The starting design is a 65-residue minibinder that rests its second and third helices, and the loop between them, against a bacterial target, the insertion element IS150 protein InsJ-like helix-turn-helix domain-containing protein.

Target: MAPPSKPDSKPLSLAESGTVNPHAQDVQDAAFIDSDFFDPRDLVQVRYEMLRRVRTEGQTIVDIATRFGVSRPTFYKAQADFEREGLAGLLPVKRGPHGPHKITDEVMAFIEAARAQEEGLDAQGLVERIAQHFGLAVHRRTVERALARSKKKRR

Starting design: SMKEEILKAMLELAKKNGLTEEEIEKMEKLMRESVDDLPPFTESDLEILGKMFERAIRSLAEKKQ

This is the structural model for those sequences.
């Protein structure tokens, strides 16, 4: 099997910053479909651009919400949050920096398999593997705690 | 200005990642449009915007390989 032909660090970067757009497939705006600069997976970029279109280009909220895959209530909330807090208001809810709180049994099995195959794989390496395999941003401390718990239970 | 400093940093990043002059010119236009329409700047706004631009630049550079 040939190695992958192109790297893709974008999913890890978005997951680590907590800015994944869970509705990326619903973005139908031409700039996001056709441009190398715009990425429908980037929640901050999507939210900022939808607000900018209404604010500076005079496009209607109905049309923009439809093209950007959001409801009108979601649009109005984003608009209010942006007016109050700037770009910080477009970030996901307050728990964004923490990521998932617990490692599921499936993720734990993956961790054990990866460590069995790669000597010296540390918690940071596991965070990267988890993001690549599951699309999940698990904090390094969460992985460390899971490994410590696994060690205790094996006694 | 703070807006010009972030644009300058992002263009240098694009050069370091091997984007062509044509790609850099297109990207500069898009980034400037985003920055010029941004209401009051804070340090938090700059950090968030810079990370957003950095992700776009690195993704574009990776796709060229």
């Amino acid at each position: 099997m040939a190695p992958p032909s192109k790297p893709d660090s974008k999913p890890l970067s978005l997951a680590e910053s907590g800015t994944v757009n869970p509705h990326a497939q619903d973005v139908q705006d031409a700039a996001f479909i056709d441009s190398d600069f715009f990425d429908p997976r980037d929640l901050v970029q999507v939210r900022y651009e939808m607000l900018r279109r209404v604010r500076t280009e005079g496009q209607t909220i109905v049309d923009i919400a439809t093209r950007f895959g959001v409801s009108r209530p979601t649009f109005y909330k984003a608009q209010a949050d942006f007016e109050r807090e700037g770009l910080a208001g477009l970030l996901p809810v307050k728990r964004g920096p923490h990521g998932p709180h617990k490692i599921t049994d499936e993720v734990m099995a993956f961790i054990e398999a990866a460590r069995a195959q790669e000597e010296g794989l540390d918690a940071q390496g596991l965070v990267e593997r988890i993001a690549q395999h599951f699309g999940l941003a698990v904090h390094r401390r969460t992985v460390e705690r899971a490994l410590a718990r696994s060690k205790k239970k094996r006694r | 200005s703070m807006k010009e400093e972030i644009l300058k940093a992002m263009l240098e990043l694009a050069k370091k990642n091997g984007l062509t002059e044509e790609e850099i010119e297109k990207m500069e236009k898009l980034m400037r449009e985003s920055v010029d329409d941004l209401p009051p700047f804070t340090e938090s706004d700059l950090e968030i915007l810079g990370k957003m631009f950095e992700r776009a630049i690195r993704s574009l550079a990776e796709k060229k390989q």

Binder Met27, Leu30, Met31, Phe53 and Ala56 gather around target Phe37, while binder Leu38, Ile48 and Leu49 meet a second hydrophobic patch around target Leu87. All structures and outcomes here are computed predictions, untested by experiment.

Substitutions are always in the binder. Each design is made from and compared with the reference, the best design so far, initially the starting one.

## Design 1

Q: Do Asp37→Gly and Arg55→Asp weaken the interaction with the target?

A: No, it is predicted to tighten. Binder Asp37 forms a salt bridge with target Arg52, which Gly37 only grazes. Binder Asp55 gives up arginine's salt bridge to target Asp42 but hydrogen-bonds to target Ser13, as binder Lys51 now does too. This comparison cannot divide the credit, and both substitutions enter the reference.

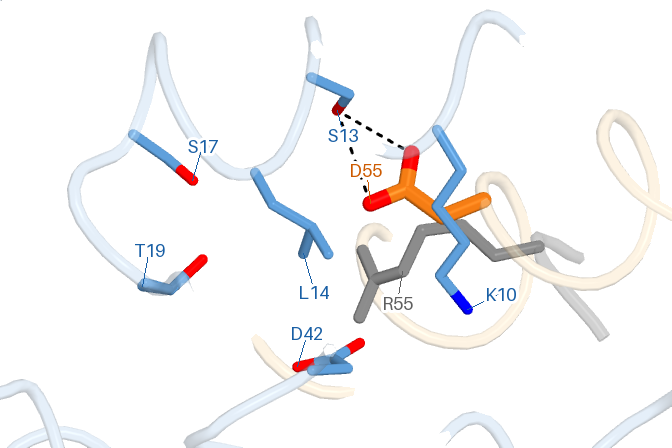
Arg55→Asp, with the old side chain gray, the new one orange and target residues, including Lys10, Ser13 and Asp42, blue. In every panel, a dashed line is a polar contact in that particular model; the text goes by what most predictions agree on, which may be fewer bonds.

## Design 2

Q: Does Glu62→Asp make the binder bind better?

A: No, predicted binding stays about the same. The shorter acid keeps the hydrogen bonds to target Ser9 and remains near target Asp8, which may be why little changes. The reference keeps Glu62.

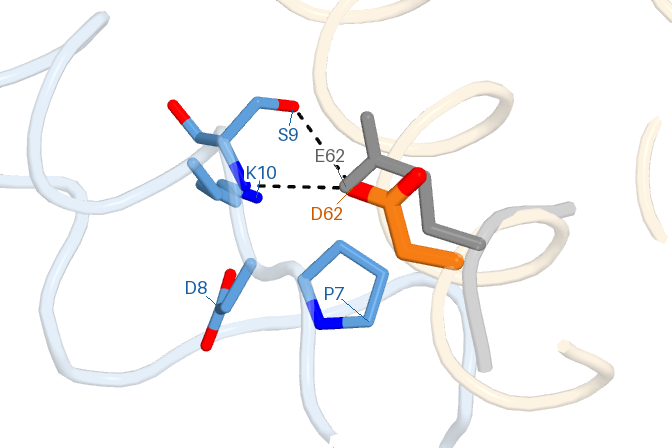
Glu62→Asp beside target Asp8 and Ser9.

## Design 3

Q: What does Met27→Phe do to binding?

A: It strengthens predicted binding. Methionine lies against target Phe37, and phenylalanine reaches target Asp36 as well. A broad, rigid ring plausibly covers this aromatic site better than a flexible chain. Phe27 joins the reference.

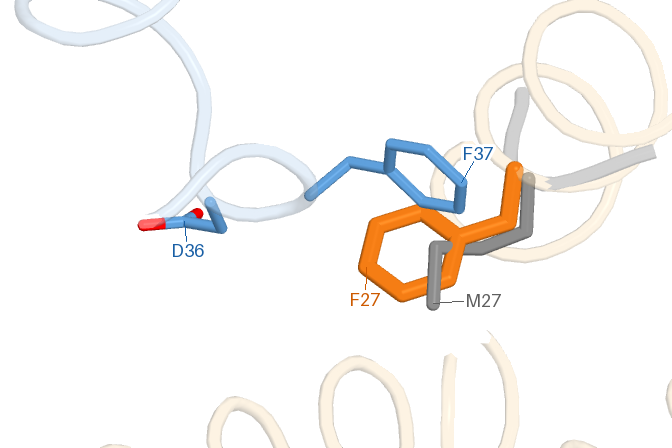
Met27→Phe beside target Asp36 and Phe37.

## Design 4

Q: Is Ala56→Arg deleterious to binding?

A: Yes, severely so in the prediction. Alanine sits against target Phe37. Arginine adds hydrogen bonds to the target backbone and a salt bridge to target Asp39, but approaches positive target Arg41, and binder Lys63 loses its salt bridge to target Asp36. The site probably has too little room for it, and Ala56 stays.

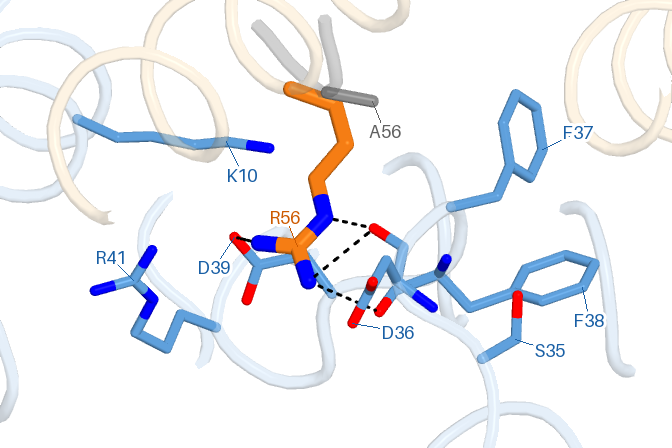
Ala56→Arg among target Phe37, Asp39 and Arg41.

## Design 5

Q: Does Phe27→His weaken the interaction?

A: Yes, the modelled interaction weakens. Histidine still meets target Phe37, but target Asp36 loses both its contact with this ring and its salt bridge with binder Lys63. A smaller, more polar ring seems a poorer cover, so Phe27 remains.

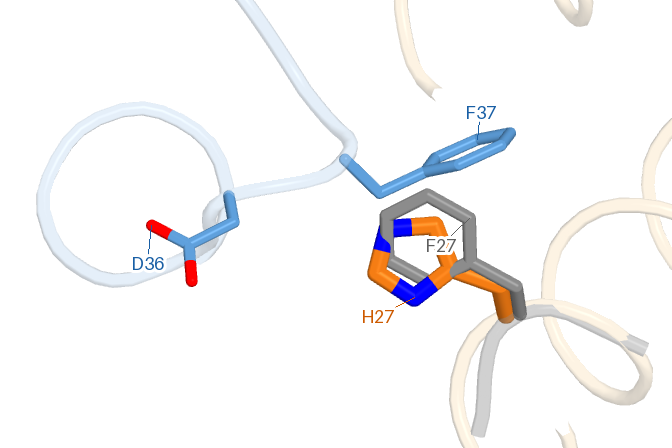
Phe27→His next to target Asp36 and Phe37.

## Design 6

Q: Does Gly37→Glu improve binding?

A: No, predicted binding is far worse. In the reference, the backbone of binder Gly37 hydrogen-bonds to target Arg55. Glutamate instead leans on target Arg52 and Thr56, and binder Leu38 loses its backbone hydrogen bond to target Tyr48. A side chain here may disturb how the end of the helix settles. Gly37 is kept.

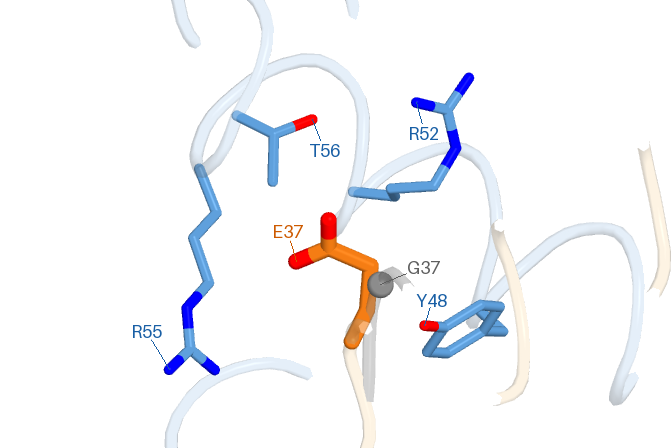
Gly37→Glu near target Arg52, Arg55 and Thr56.

## Design 7

Q: What do Glu33→Asp and Asp55→Thr do to binding?

A: They weaken it in the prediction. Either acid at binder position 33 only brushes target Arg52. Binder Thr55 stays against target Lys10 but lacks aspartate's hydrogen bond to target Ser13. That loss is a plausible cause, although loop contacts also shift and neither substitution is tested alone. Neither is kept.

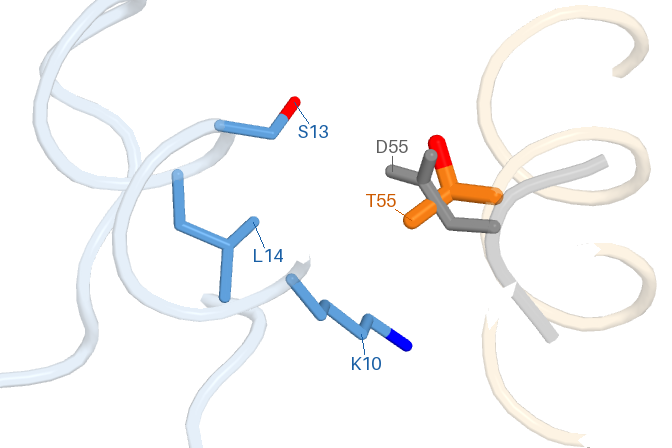
Asp55→Thr beside target Lys10, Ser13 and Leu14.

## Design 8

Q: Is Gly37→Asp deleterious to binding?

A: Yes, the computed loss is large. Restoring the starting aspartate gives a salt bridge to target Arg55 and a hydrogen bond to target Tyr48, but removes glycine's backbone bond to that arginine and some packing elsewhere. Both acids fare badly here, suggesting that a close backbone approach matters more than complementary charge. The reference keeps Gly37.

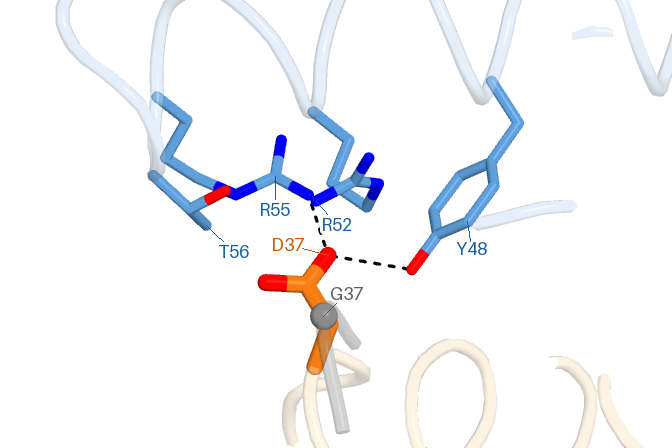
Gly37→Asp among target Tyr48, Arg52 and Arg55.

## Design 9

Q: Do Pro39→Ile and Phe41→Lys weaken the interaction?

A: Yes, it is predicted to weaken greatly. Isoleucine keeps proline's contact with target Arg55 but not with target Phe82. Lysine hydrogen-bonds to the backbone of target Glu83, whereas phenylalanine has no lasting target contact. Losing a rigid proline or a large hydrophobic residue might unsettle the binder's loop. Both substitutions are dropped.

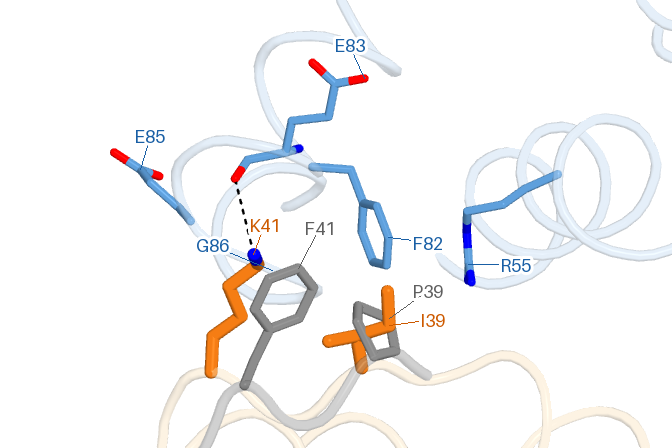
Pro39→Ile and Phe41→Lys near target Arg55, Phe82 and Glu83.

## Design 10

Q: Do Ser34→Tyr and Leu49→Tyr make the binder bind better?

A: No, it is expected to bind far worse. In the reference, the backbone of binder Ser34 hydrogen-bonds to target Tyr48, and binder Leu49 lies against target Tyr48 and Leu87. The new design cannot be placed reliably on the target, so crowding by the tyrosines is only a guess. The reference stands.

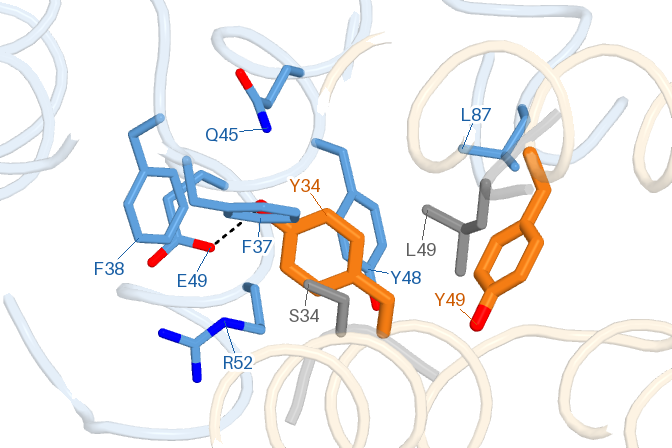
Ser34→Tyr and Leu49→Tyr with target Phe37, Tyr48 and Leu87.

## Design 11

Q: What does Ala56→Leu do to binding?

A: It sharply weakens predicted binding. Leucine touches target Phe37 as alanine does, but binder Met31 loses that ring and binder Phe27 loses target Asp36. Since a hydrophobic and a charged replacement both do badly, size is the likely problem. Ala56 remains.

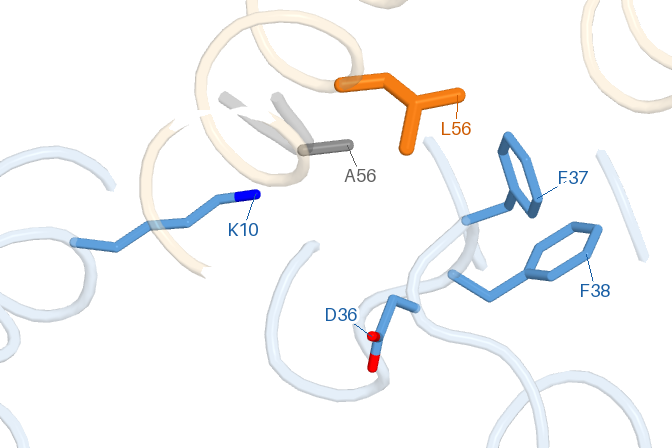
Ala56→Leu beside target Asp36, Phe37 and Phe38.

## Design 12

Q: Are Leu49→Trp and Ser59→Asp deleterious to binding?

A: Yes, the pair is predicted to be deleterious. Tryptophan loses leucine's contact with target Tyr48 and only skims target Leu87. Serine just brushes target Lys10, while aspartate gains a salt bridge to target Arg41 but lies near the target's Asp8 and Asp39. Poorer packing, repulsion or both could be responsible. Neither substitution is kept.

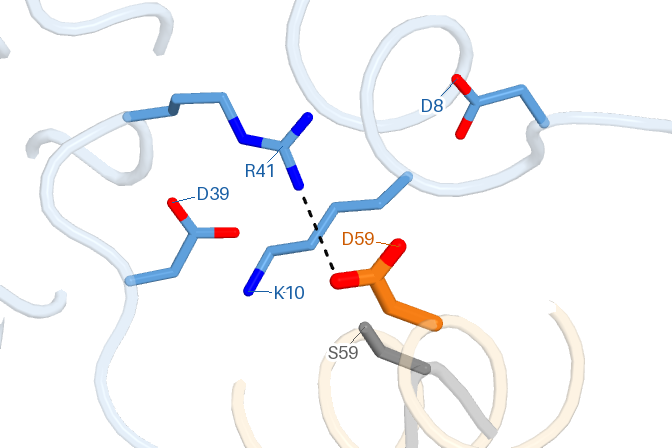
Ser59→Asp among target Asp8, Lys10, Asp39 and Arg41.

## Design 13

Q: Do Leu38→Ile and Ala56→Asn weaken the interaction?

A: Yes, the modelled interaction is much weaker. Isoleucine loses leucine's backbone hydrogen bond to target Tyr48 and trades target Leu87 for target Leu51, Arg52 and Arg55. Asparagine replaces alanine's packing against target Phe37 with hydrogen bonds to that residue's backbone and to target Lys10. Either change could be costly, and the reference is unchanged.

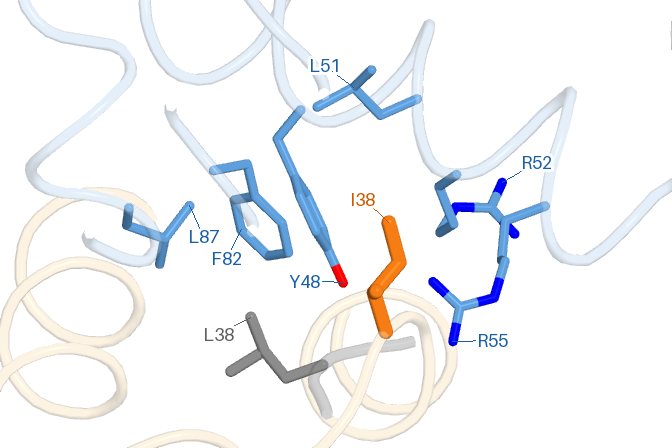
Leu38→Ile among target Tyr48, Leu51, Arg52 and Phe82.

## Design 14

Q: Do Ser34→Val and Leu60→Asn improve binding?

A: No, predicted binding falls steeply. Valine keeps serine's backbone hydrogen bond to target Tyr48 and adds packing there. Asparagine largely gives up leucine's contact with target Asp36, which also loses its salt bridge to binder Lys63. Added bulk at the first site or lost packing at the second may be to blame. Both are dropped.

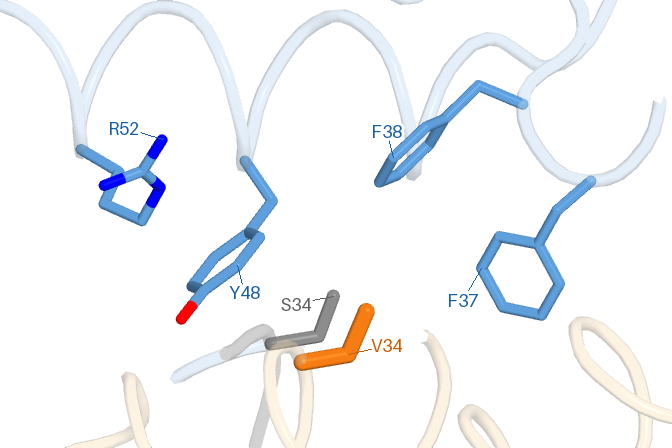
Ser34→Val near target Phe38, Tyr48 and Arg52.

## Design 15

Q: What does Leu38→Ile alone do to binding?

A: It strengthens predicted binding. Isoleucine keeps leucine's packing against target Tyr48, Phe82 and Leu87, while the backbone hydrogen bonds from binder positions 37 and 38 disappear. The contacts do not explain the gain. The result does suggest that Asn56, alone or in combination, accounts for the loss in Design 13. Ile38 enters the reference.

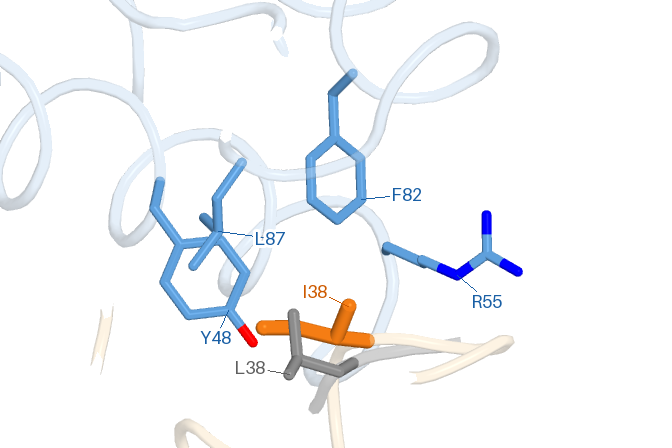
Leu38→Ile beside target Tyr48, Phe82 and Leu87.

## Design 16

Q: Is Phe27→Val deleterious to binding?

A: Yes, computed binding declines. Like methionine and histidine, valine touches target Phe37 without phenylalanine's reach to target Asp36. Hydrophobic character alone seems insufficient, and Phe27 stays.

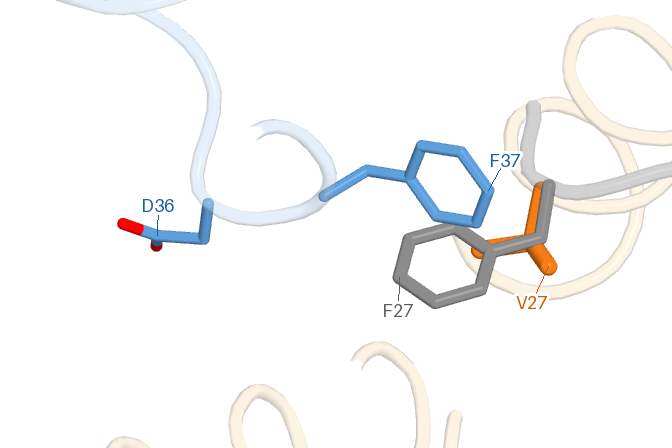
Phe27→Val with target Asp36 and Phe37.

## Design 17

Q: Do Met31→Leu and Phe53→Asn weaken the interaction?

A: Yes, by a wide margin in the prediction. Leucine preserves methionine's contact with target Phe37, but asparagine scarcely reaches the ring that binder Phe53 lies against. A gap in this hydrophobic cluster is the likelier cause, though the pair is not separated. Neither is carried forward.

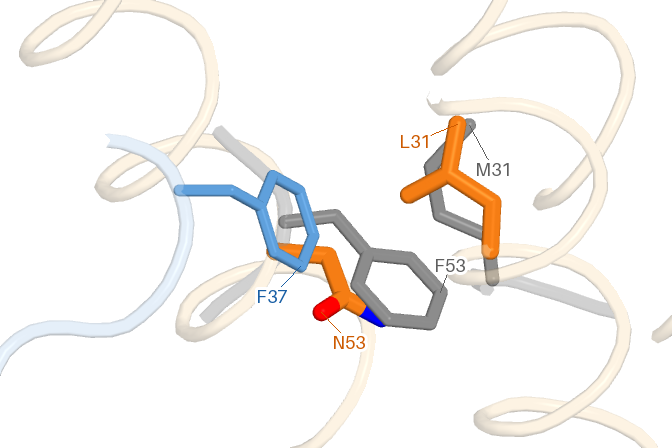
Met31→Leu and Phe53→Asn around target Phe37, with the old binder superimposed on the new pose.

## Design 18

Q: Do Ile6→Leu, Pro40→Glu and Leu46→Ala make the binder bind better?

A: Yes, predicted binding goes up. Proline makes no lasting target contact, whereas binder Glu40 forms a salt bridge with target Arg145 and hydrogen-bonds through its backbone to target Arg141. An acid plausibly suits this basic patch. Binder positions 6 and 46 have no steady hold on the target before or after, but could contribute through the fold. All three are kept.

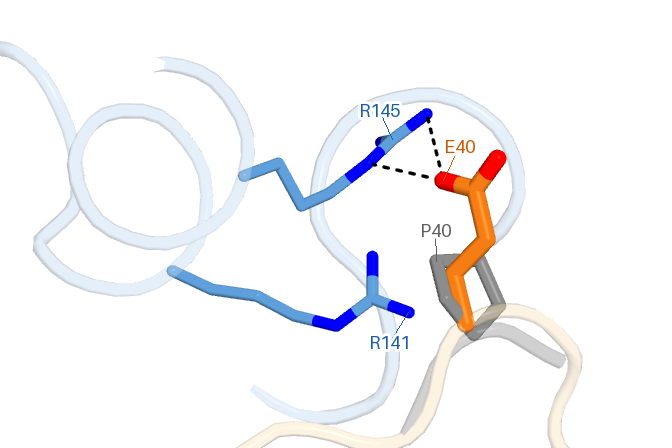
Pro40→Glu beside target Arg141 and Arg145, with the old binder superimposed on the new pose.

## The final design

Design 18 is the best overall, with a confidently modelled interface and far better predicted binding than the start. It carries Ile6→Leu, Met27→Phe, Asp37→Gly, Leu38→Ile, Pro40→Glu, Leu46→Ala and Arg55→Asp.

Final design: SMKEELLKAMLELAKKNGLTEEEIEKFEKLMRESVDGIPEFTESDAEILGKMFEDAIRSLAEKKQ

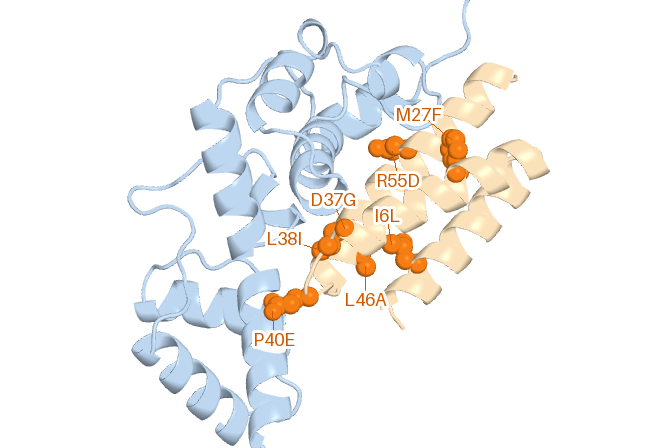
The final complex, with the target pale blue, the binder pale orange and side chains that differ from the start as orange spheres.

## What this target wants

Around target Phe37, the predictions favor a hydrophobic cluster with phenylalanine at binder position 27 and a small alanine at 56. Binder Leu30, Met31 and Phe53 complete it, though none is tested alone. At target Tyr48, Arg55, Phe82 and Leu87, they favor glycine at binder position 37 followed by isoleucine at 38, with binder Pro39 and Leu49 retained.

The polar preferences are less certain, because the gains come from combined substitutions. In the final model, binder Glu40, Asp45 and Glu47 pair with target Arg145, Arg141 and Arg140 respectively, and binder Asp55 hydrogen-bonds to target Ser13. Either acid serves at binder position 62.

The predictions argue against larger residues at binder position 56, acids at 37, and smaller or more polar replacements for Phe27. An added salt bridge is no guarantee of better predicted binding when the fit around it suffers.